# Editing a minibinder against a META domain protein

The starting design was a helical minibinder of 73 residues, modelled against a META domain protein from Bacteroidales. Every structure and verdict here comes from computation, and no affinity was measured.

Target sequence: MKKMNGMLAMACIAAMIACDSGKRVTAEKLIGRWKIVEVNGKAVKAERAFFKFVKEGNTLRLHGNAGCNLMNTETEFDAKQPSSLSFSEPRVTIMDCPDLETESKILDAFEKVTQVKPGQSEKQLHLADKNGKSMLTLEKAAP

Starting binder: QEDLEYYSQKLLDKTPEEGAKYLVEKGREIKNIKMLEKVLRILEIRAKLGIKIDEKFLKVFEKLFGEYKKEVQ

Predicted structure:
Amino acid sequence: MKKMNGMLAMACIAAMIACDSGKRVTAEKLIGRWKIVEVNGKAVKAERAFFKFVKEGNTLRLHGNAGCNLMNTETEFDAKQPSSLSFSEPRVTIMDCPDLETESKILDAFEKVTQVKPGQSEKQLHLADKNGKSMLTLEKAAP
Amino acid sequence: QEDLEYYSQKLLDKTPEEGAKYLVEKGREIKNIKMLEKVLRILEIRAKLGIKIDEKFLKVFEKLFGEYKKEVQ
């Protein structure tokens, strides 16, 4: 992890414009399963809610649970500062759920995501709207 | 209630038009009009909260469900 000290210093000199890897989310980091822990900055108790990002060939896909209903969609991702992340219109199951309001808040926030930013730890991400406002906070799920 | 949970999971691998057709066909096949009414209620709740509803899904669903409702009168 820390094998970059000498080379990173040289890379920073040569690529000052792009030398901000600490603020960039890579596709490798994004891949995996993430529990949804906040919506619009407010903690949620949606134990089933998660997003799983999977690379399928050259396509990055999302498979998830918006609280009760399952969802999937194609994603467009580009490692930038901040990394861009957008979704095709998701396919979502239509199940009658005890807490449709919480699920609908998750889906509403999801619709507004255009970028992904590092969270407060290596195991946290913020999915943000075009203005950088965190719409969903994700925490890395156990394997 | 169980019917909708079972059949709606099939929507994940269908286009909006195919999914709407599938649900109405299954509701008709098993004679569960309440399942189809629940679909519209759930979509209405989503729309009231500002969630975009897939227009192709809704168009096909309402057309086919409307035809089914006329048949059962």

The binder lay across a target loop running from E89 to D96. Its L4, S8 and L11 (helix 1), V39 and I42 (helix 3) and F57 (helix 4) gathered around target I94, while its L12 rested on target L70, M71 and T93. Binder R46 hydrogen-bonded to the backbone of target T93 and paired with E103. Farther along, binder I45, L49 and I51 met the target helix that carries L100, S104 and L107.

Each variant was built on the baseline, the best design up to that point, and compared with it.

## The loop into helix 4

Our model suggested that I51W+I53Y enhanced recognition of the target. In the binder's loop, I51 had touched target S104 and L107; tryptophan kept both, reached V92 and E103, and hydrogen-bonded to S104. In helix 4, I53 had only grazed target E89, whereas tyrosine lay against E89, P90 and L107 and bonded to the L107 backbone. Large aromatic rings with a polar group plausibly suit this mixed surface, though neither edit can be credited alone. The pair became the baseline.

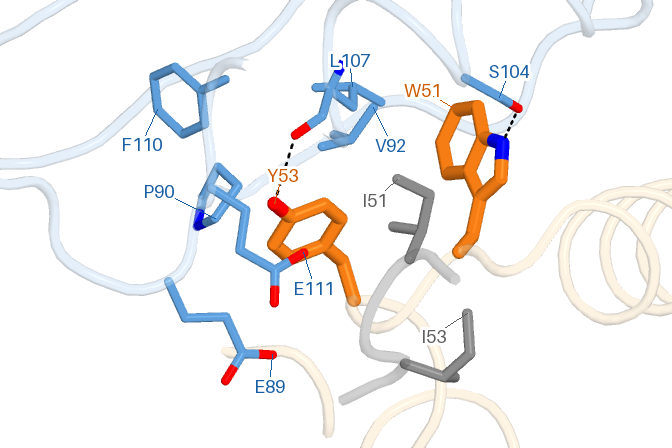
I51W+I53Y near target E89, P90, V92, S104 and L107, with old side chains in gray, new ones in orange and target residues in blue. In every panel, a dashed line is a polar contact in that particular model; the text goes by what most predictions agree on, which may be fewer bonds.

## Helices 1 and 3 along the target loop

For variant L12D+I42L+R46K, predicted affinity fell far below the baseline. Binder L12 had covered target L70, M71, R91 and T93, I42 had touched I94 and D96, and R46 had held the T93 backbone. The model could no longer place the binder reliably, so there were no new contacts to inspect. A charge on the greasy L70 and M71 patch was one possible cause.

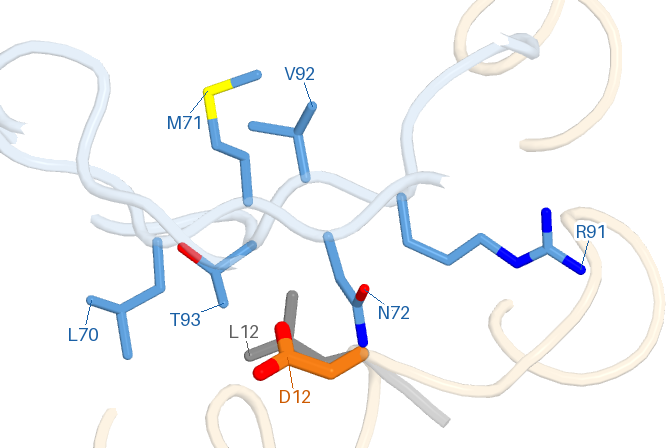
L12D laid onto the earlier pose, beside target L70, M71, R91 and T93.

The predicted effect of S8T+L12N+W51K on binding was strongly detrimental, and no dependable pose emerged. Binder S8 had bonded to the backbone of target I94, which threonine might also do. The other edits removed nonpolar bulk at both ends of the interface, L12 over target L70 and W51 over V92 and L107, and seemed likelier culprits.

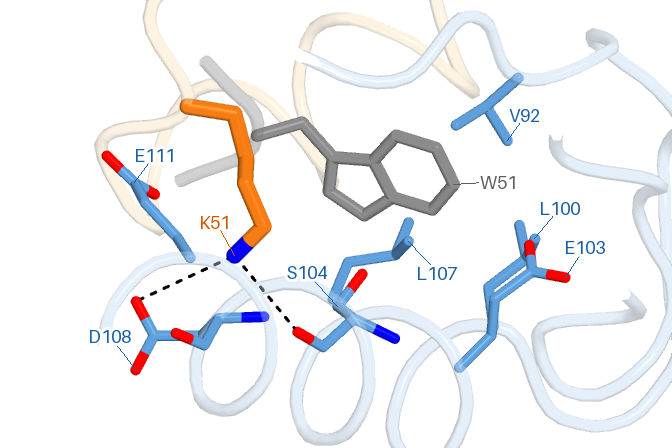
W51K among target V92, E103, S104 and L107.

In terms of modelled binding, T15W+R46F+W51V was a long step backward, with no convincing placement on the target. T15, in a binder loop, had just brushed target R91. Phenylalanine at 46 could not supply arginine's hydrogen bond to target T93, and valine at 51 had far less reach than tryptophan. Any of these edits could have contributed.

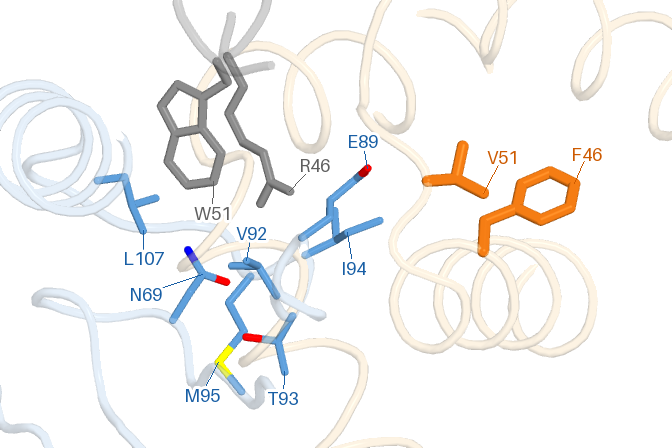
W51V and R46F laid onto the earlier pose, with target V92, T93, I94 and L107.

Q9L+L12H+R46G was predicted to disfavor binding heavily, leaving the pose uncertain. Binder Q9 had lain on target L70 and M95, seemingly reasonable neighbors for a leucine. But histidine made position 12 more polar, and glycine both erased the R46 side chain and introduced a poor helix former into helix 3.

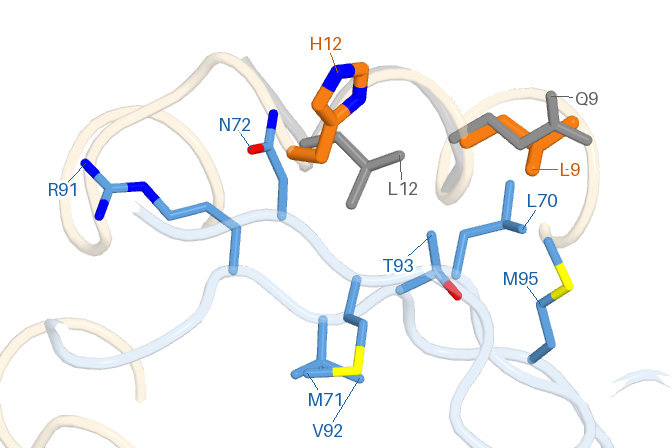
L12H and Q9L laid onto the earlier pose, near target L70, M71, T93 and M95.

The model suggested that L12D+K14P severely hindered recognition, and it found no trustworthy complex. Aspartate again replaced the leucine over target L70 and M71. Binder K14, just past helix 1, had made a backbone hydrogen bond to target R91, which proline's rigid ring and missing amide hydrogen could have disturbed.

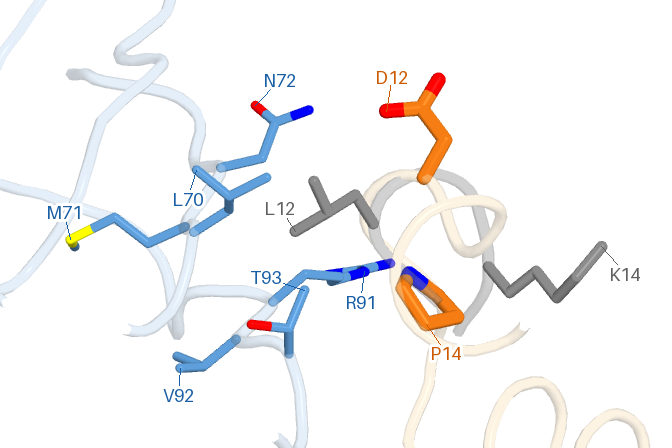
L12D and K14P laid onto the earlier pose, with target L70, M71 and R91.

With R46H+Y53D, computed affinity dropped sharply and the binder had no clear position. Histidine was probably too short to reach the target T93 backbone as arginine had. Aspartate gave up the ring that had covered target P90 and L107 and would have brought a negative charge near E89.

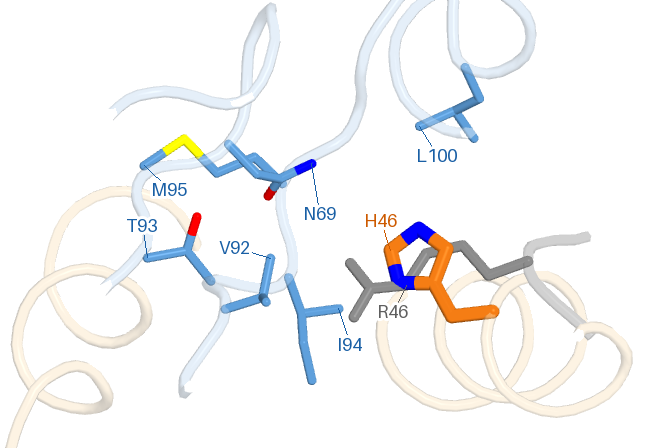
R46H laid onto the earlier pose, beside target V92, T93 and I94.

The modelled effect of L11M+I42T+Y53L was very unfavorable, again without a reliable pose. Binder L11 and I42 had both leaned on target I94, so these edits reshaped its surroundings and made them more polar. Leucine at 53 also lacked a hydroxyl for bonding to the target backbone. Their separate costs could not be told apart.

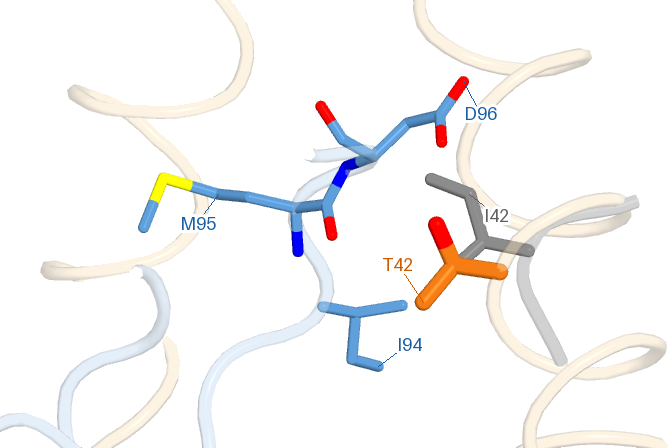
I42T next to target I94, M95 and D96.

## Helix 1 and its neighbors

For predicted binding, S8N was neither a gain nor a loss. Like serine, asparagine in helix 1 hydrogen-bonded to the backbone of target I94, and it also nestled against T93, I94 and M95. Keeping that bond may explain the tolerance, but the added contact brought no evident benefit. The baseline kept S8.

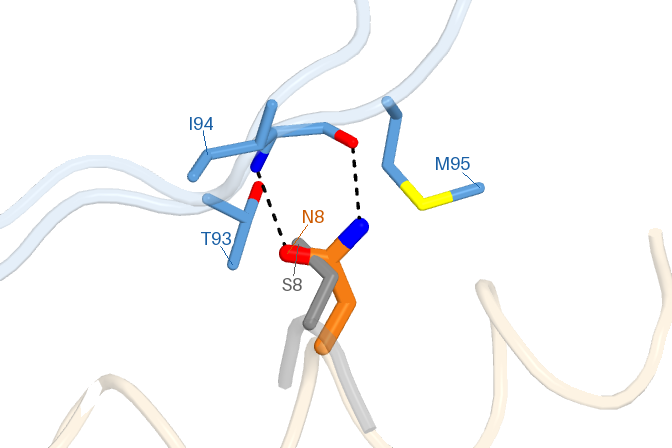
S8N beside target T93, I94 and M95.

L4I+Y53I was predicted to work strongly against binding. Binder position 4 only skimmed target I94 with either side chain. Returning position 53 to isoleucine, however, left it without a lasting target contact, where tyrosine had engaged E89, P90 and L107. Binder K52 also stopped packing against target E111. The contacts pointed toward the missing tyrosine, although that edit was not isolated.

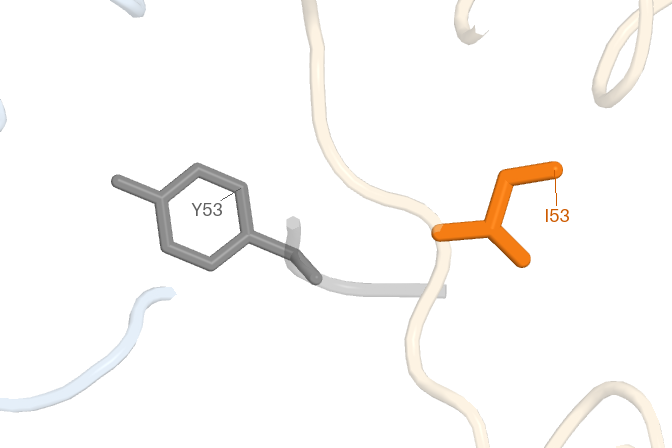
Y53I with the old binder laid onto the new pose, and no target residue close enough to draw.

Our model indicated that L12K greatly impaired recognition. Leucine's packing on target L70, M71, R91 and T93 gave way to a backbone hydrogen bond with R91. The pose shifted, and distant contacts loosened, including binder W51 against target V92. This single edit suggested that a nonpolar side chain at 12 helps seat the whole binder, consistent with the earlier aspartate, asparagine and histidine variants.

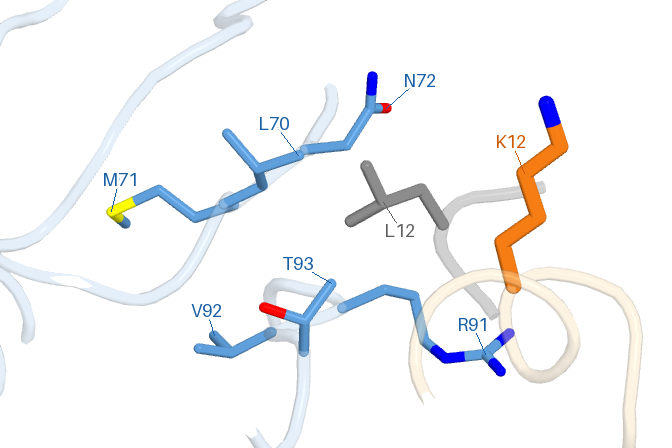
L12K near target L70, M71, R91 and T93.

Variant S8P+K14E+K52I had much lower predicted affinity than the baseline and no credible pose. Proline could have kinked helix 1 just where S8 bonded to the target I94 backbone. The other edits altered K14, whose backbone met target R91, and removed K52's salt bridge to target E111. The outcome could not be pinned on any one of them.

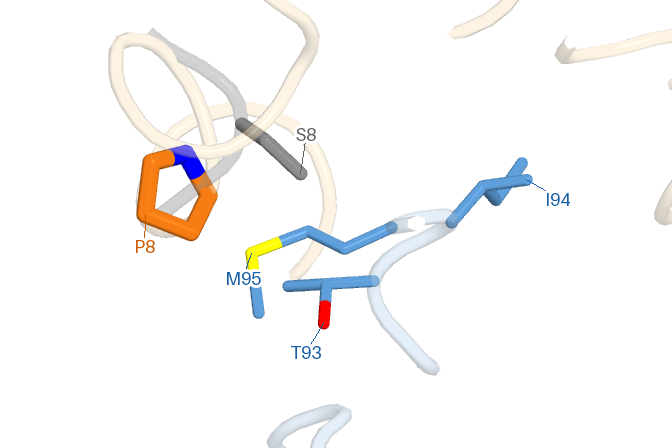
S8P against target T93, I94 and M95.

## Around target I94 and T93

The computed effect of T15I+P16S+I42A was highly detrimental, with the binder's placement unresolved. Binder T15 had scarcely reached target R91, and P16, at the start of helix 2, had no consistent contact. I42 had pressed on target I94 and D96, so alanine may have left a gap there, though the other edits could have changed the binder's own shape.

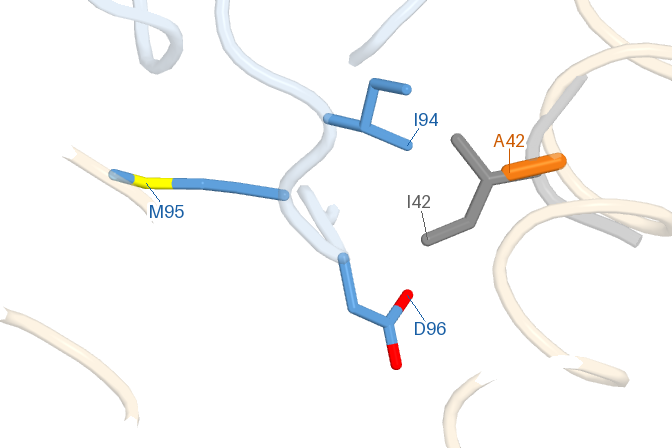
I42A laid onto the earlier pose, with target I94, M95 and D96.

In modelled binding, L11D was a major setback, and no firm pose remained. Leucine in helix 1 had packed directly against target I94. Aspartate is shorter and costly to pull out of water, and an isoleucine offers its charge no partner, which likely explains the result.

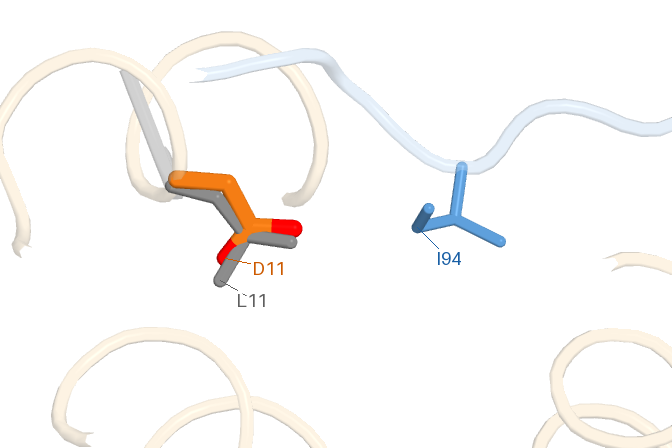
L11D facing target I94.

R46I, in helix 3, was predicted to disfavor binding strongly, and the model could not settle on a complex. Arginine had lain along target I94 while bonding to the T93 backbone. Isoleucine offered a nonpolar surface but no side-chain donor. Together with the earlier variants, this suggested that the site needs both reach and hydrogen bonding.

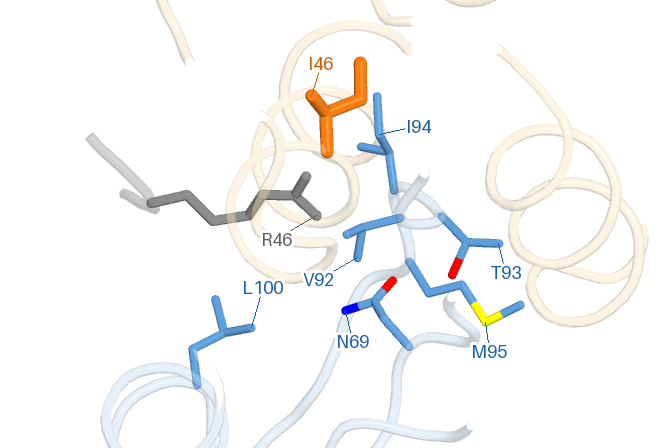
R46I laid onto the earlier pose, near target V92, T93 and I94.

## From the target helix across the interface

The model suggested that D3E+K38T+L49R improved recognition. Binder position 3 stayed clear of the target. T38 still touched target D96 but lost lysine's salt bridge, and binder R41 formed one instead. In the binder's loop, L49 had rested on target L100; arginine paired with E101 and hydrogen-bonded to S104, as W51 let go of that serine. A long charged side chain seemed to suit this polar helix face despite nearby target K105, but its share was not isolated. All three edits entered the baseline.

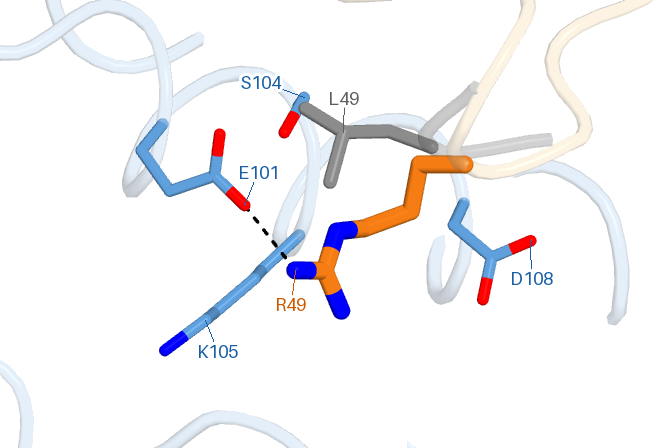
L49R with target E101, S104, K105 and D108, the old binder laid onto the new pose.

For T38K+R46N+Y53R, predicted affinity decreased steeply. The restored K38 touched target D96 without a salt bridge, and binder R41 lost its own. N46 only brushed target L100 and S104, giving up arginine's contacts with V92, L107 and the T93 backbone. R53 left target P90 and E111 and bonded to the V92 and T93 backbone. Apparently, reaching that backbone from another position did not make up for the losses.

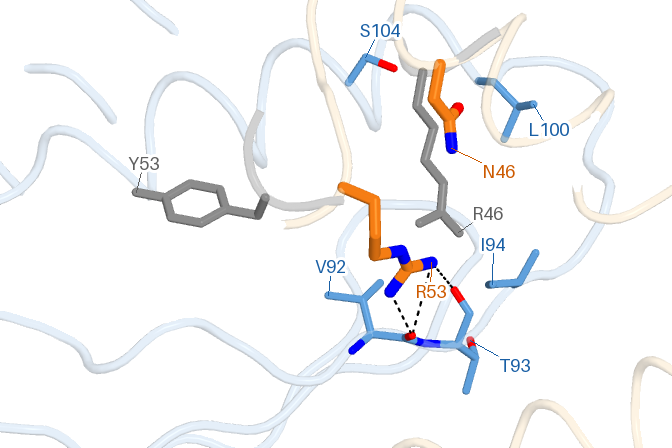
Y53R and R46N with target V92, T93, I94, L100 and S104, the old binder laid onto the new pose.

The predicted effect of L11V was markedly harmful. Valine no longer kept contact with target I94, and binder R49 lost its hydrogen bond to S104. Since valine is still nonpolar, position 11 probably needs leucine's length as well, which fits the aspartate result. Valine's weaker preference for helices may also have mattered.

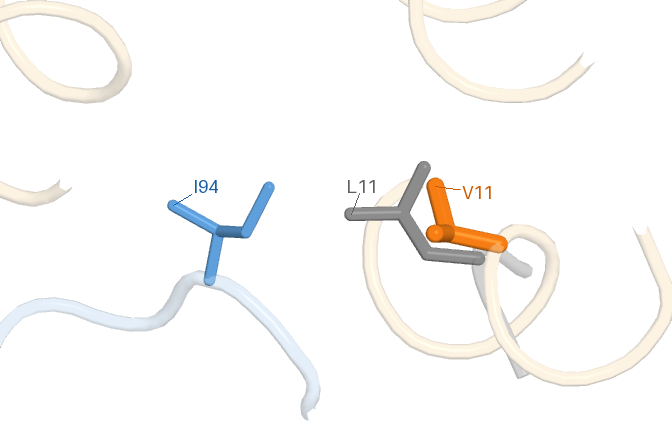
L11V beside target I94.

In terms of predicted binding, K52E was an improvement over the baseline. Lysine at the start of helix 4 had formed a salt bridge with target E111. Glutamate made a backbone hydrogen bond to that residue while bringing like charges together, so the local chemistry did not readily explain the gain. A subtle reseating may have helped: binder L11 gained target T93, L12 gained V92 and D13 made a backbone bond with R91, though some other contacts faded. The edit was kept.

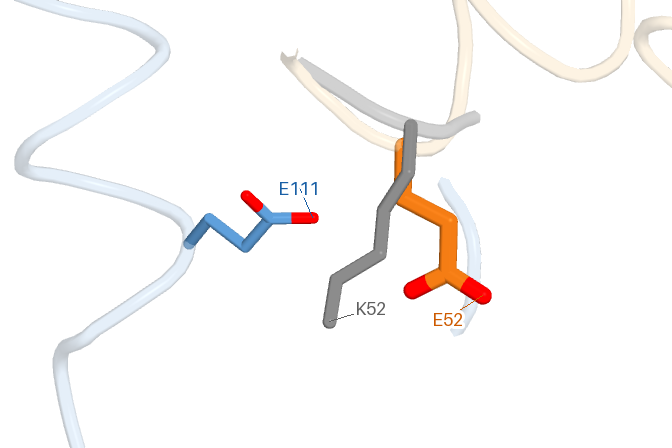
K52E next to target E111.

## The complex as a whole

The best design carried D3E+K38T+L49R+I51W+K52E+I53Y. Its predicted binding was far better than the starting design's, and its interface was modelled with confidence.

Final binder: QEELEYYSQKLLDKTPEEGAKYLVEKGREIKNIKMLETVLRILEIRAKRGWEYDEKFLKVFEKLFGEYKKEVQ

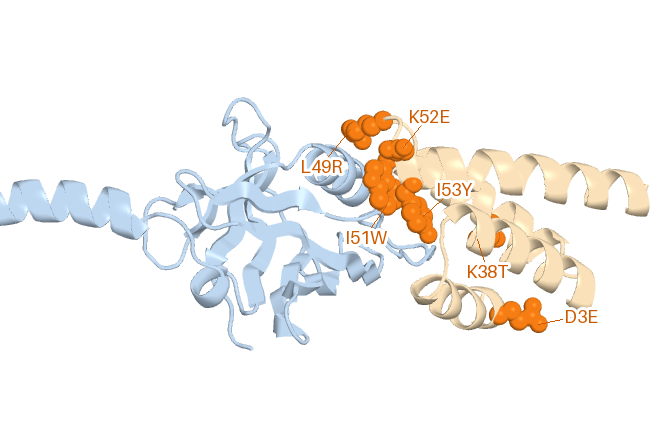
The final complex, with the target in pale blue, the binder in pale orange and the side chains that differ from the start as orange spheres.

## What this target wants

The predictions favor a nonpolar cradle for target I94, formed in the final design by binder L11, V39, I42, L43 and F57, with L12 alongside on target L70, V92 and T93. Single edits support leucine at both 11 and 12. They also support arginine at binder position 46, where it reaches the target T93 backbone and pairs with E103. At position 8, either serine or asparagine can bond to the target I94 backbone.

With evidence from combined edits, the predictions favor large aromatics at binder positions 51 and 53, over target P90, V92 and L107, and arginine at 49, facing target E101 and S104. At 52 they prefer glutamate to lysine, so a salt bridge to target E111 appears dispensable.

They argue against charge at binder positions 11 and 12, a shorter side chain at 11, and giving up arginine at 46. More tentatively, they discourage shrinking I42 or removing either aromatic ring.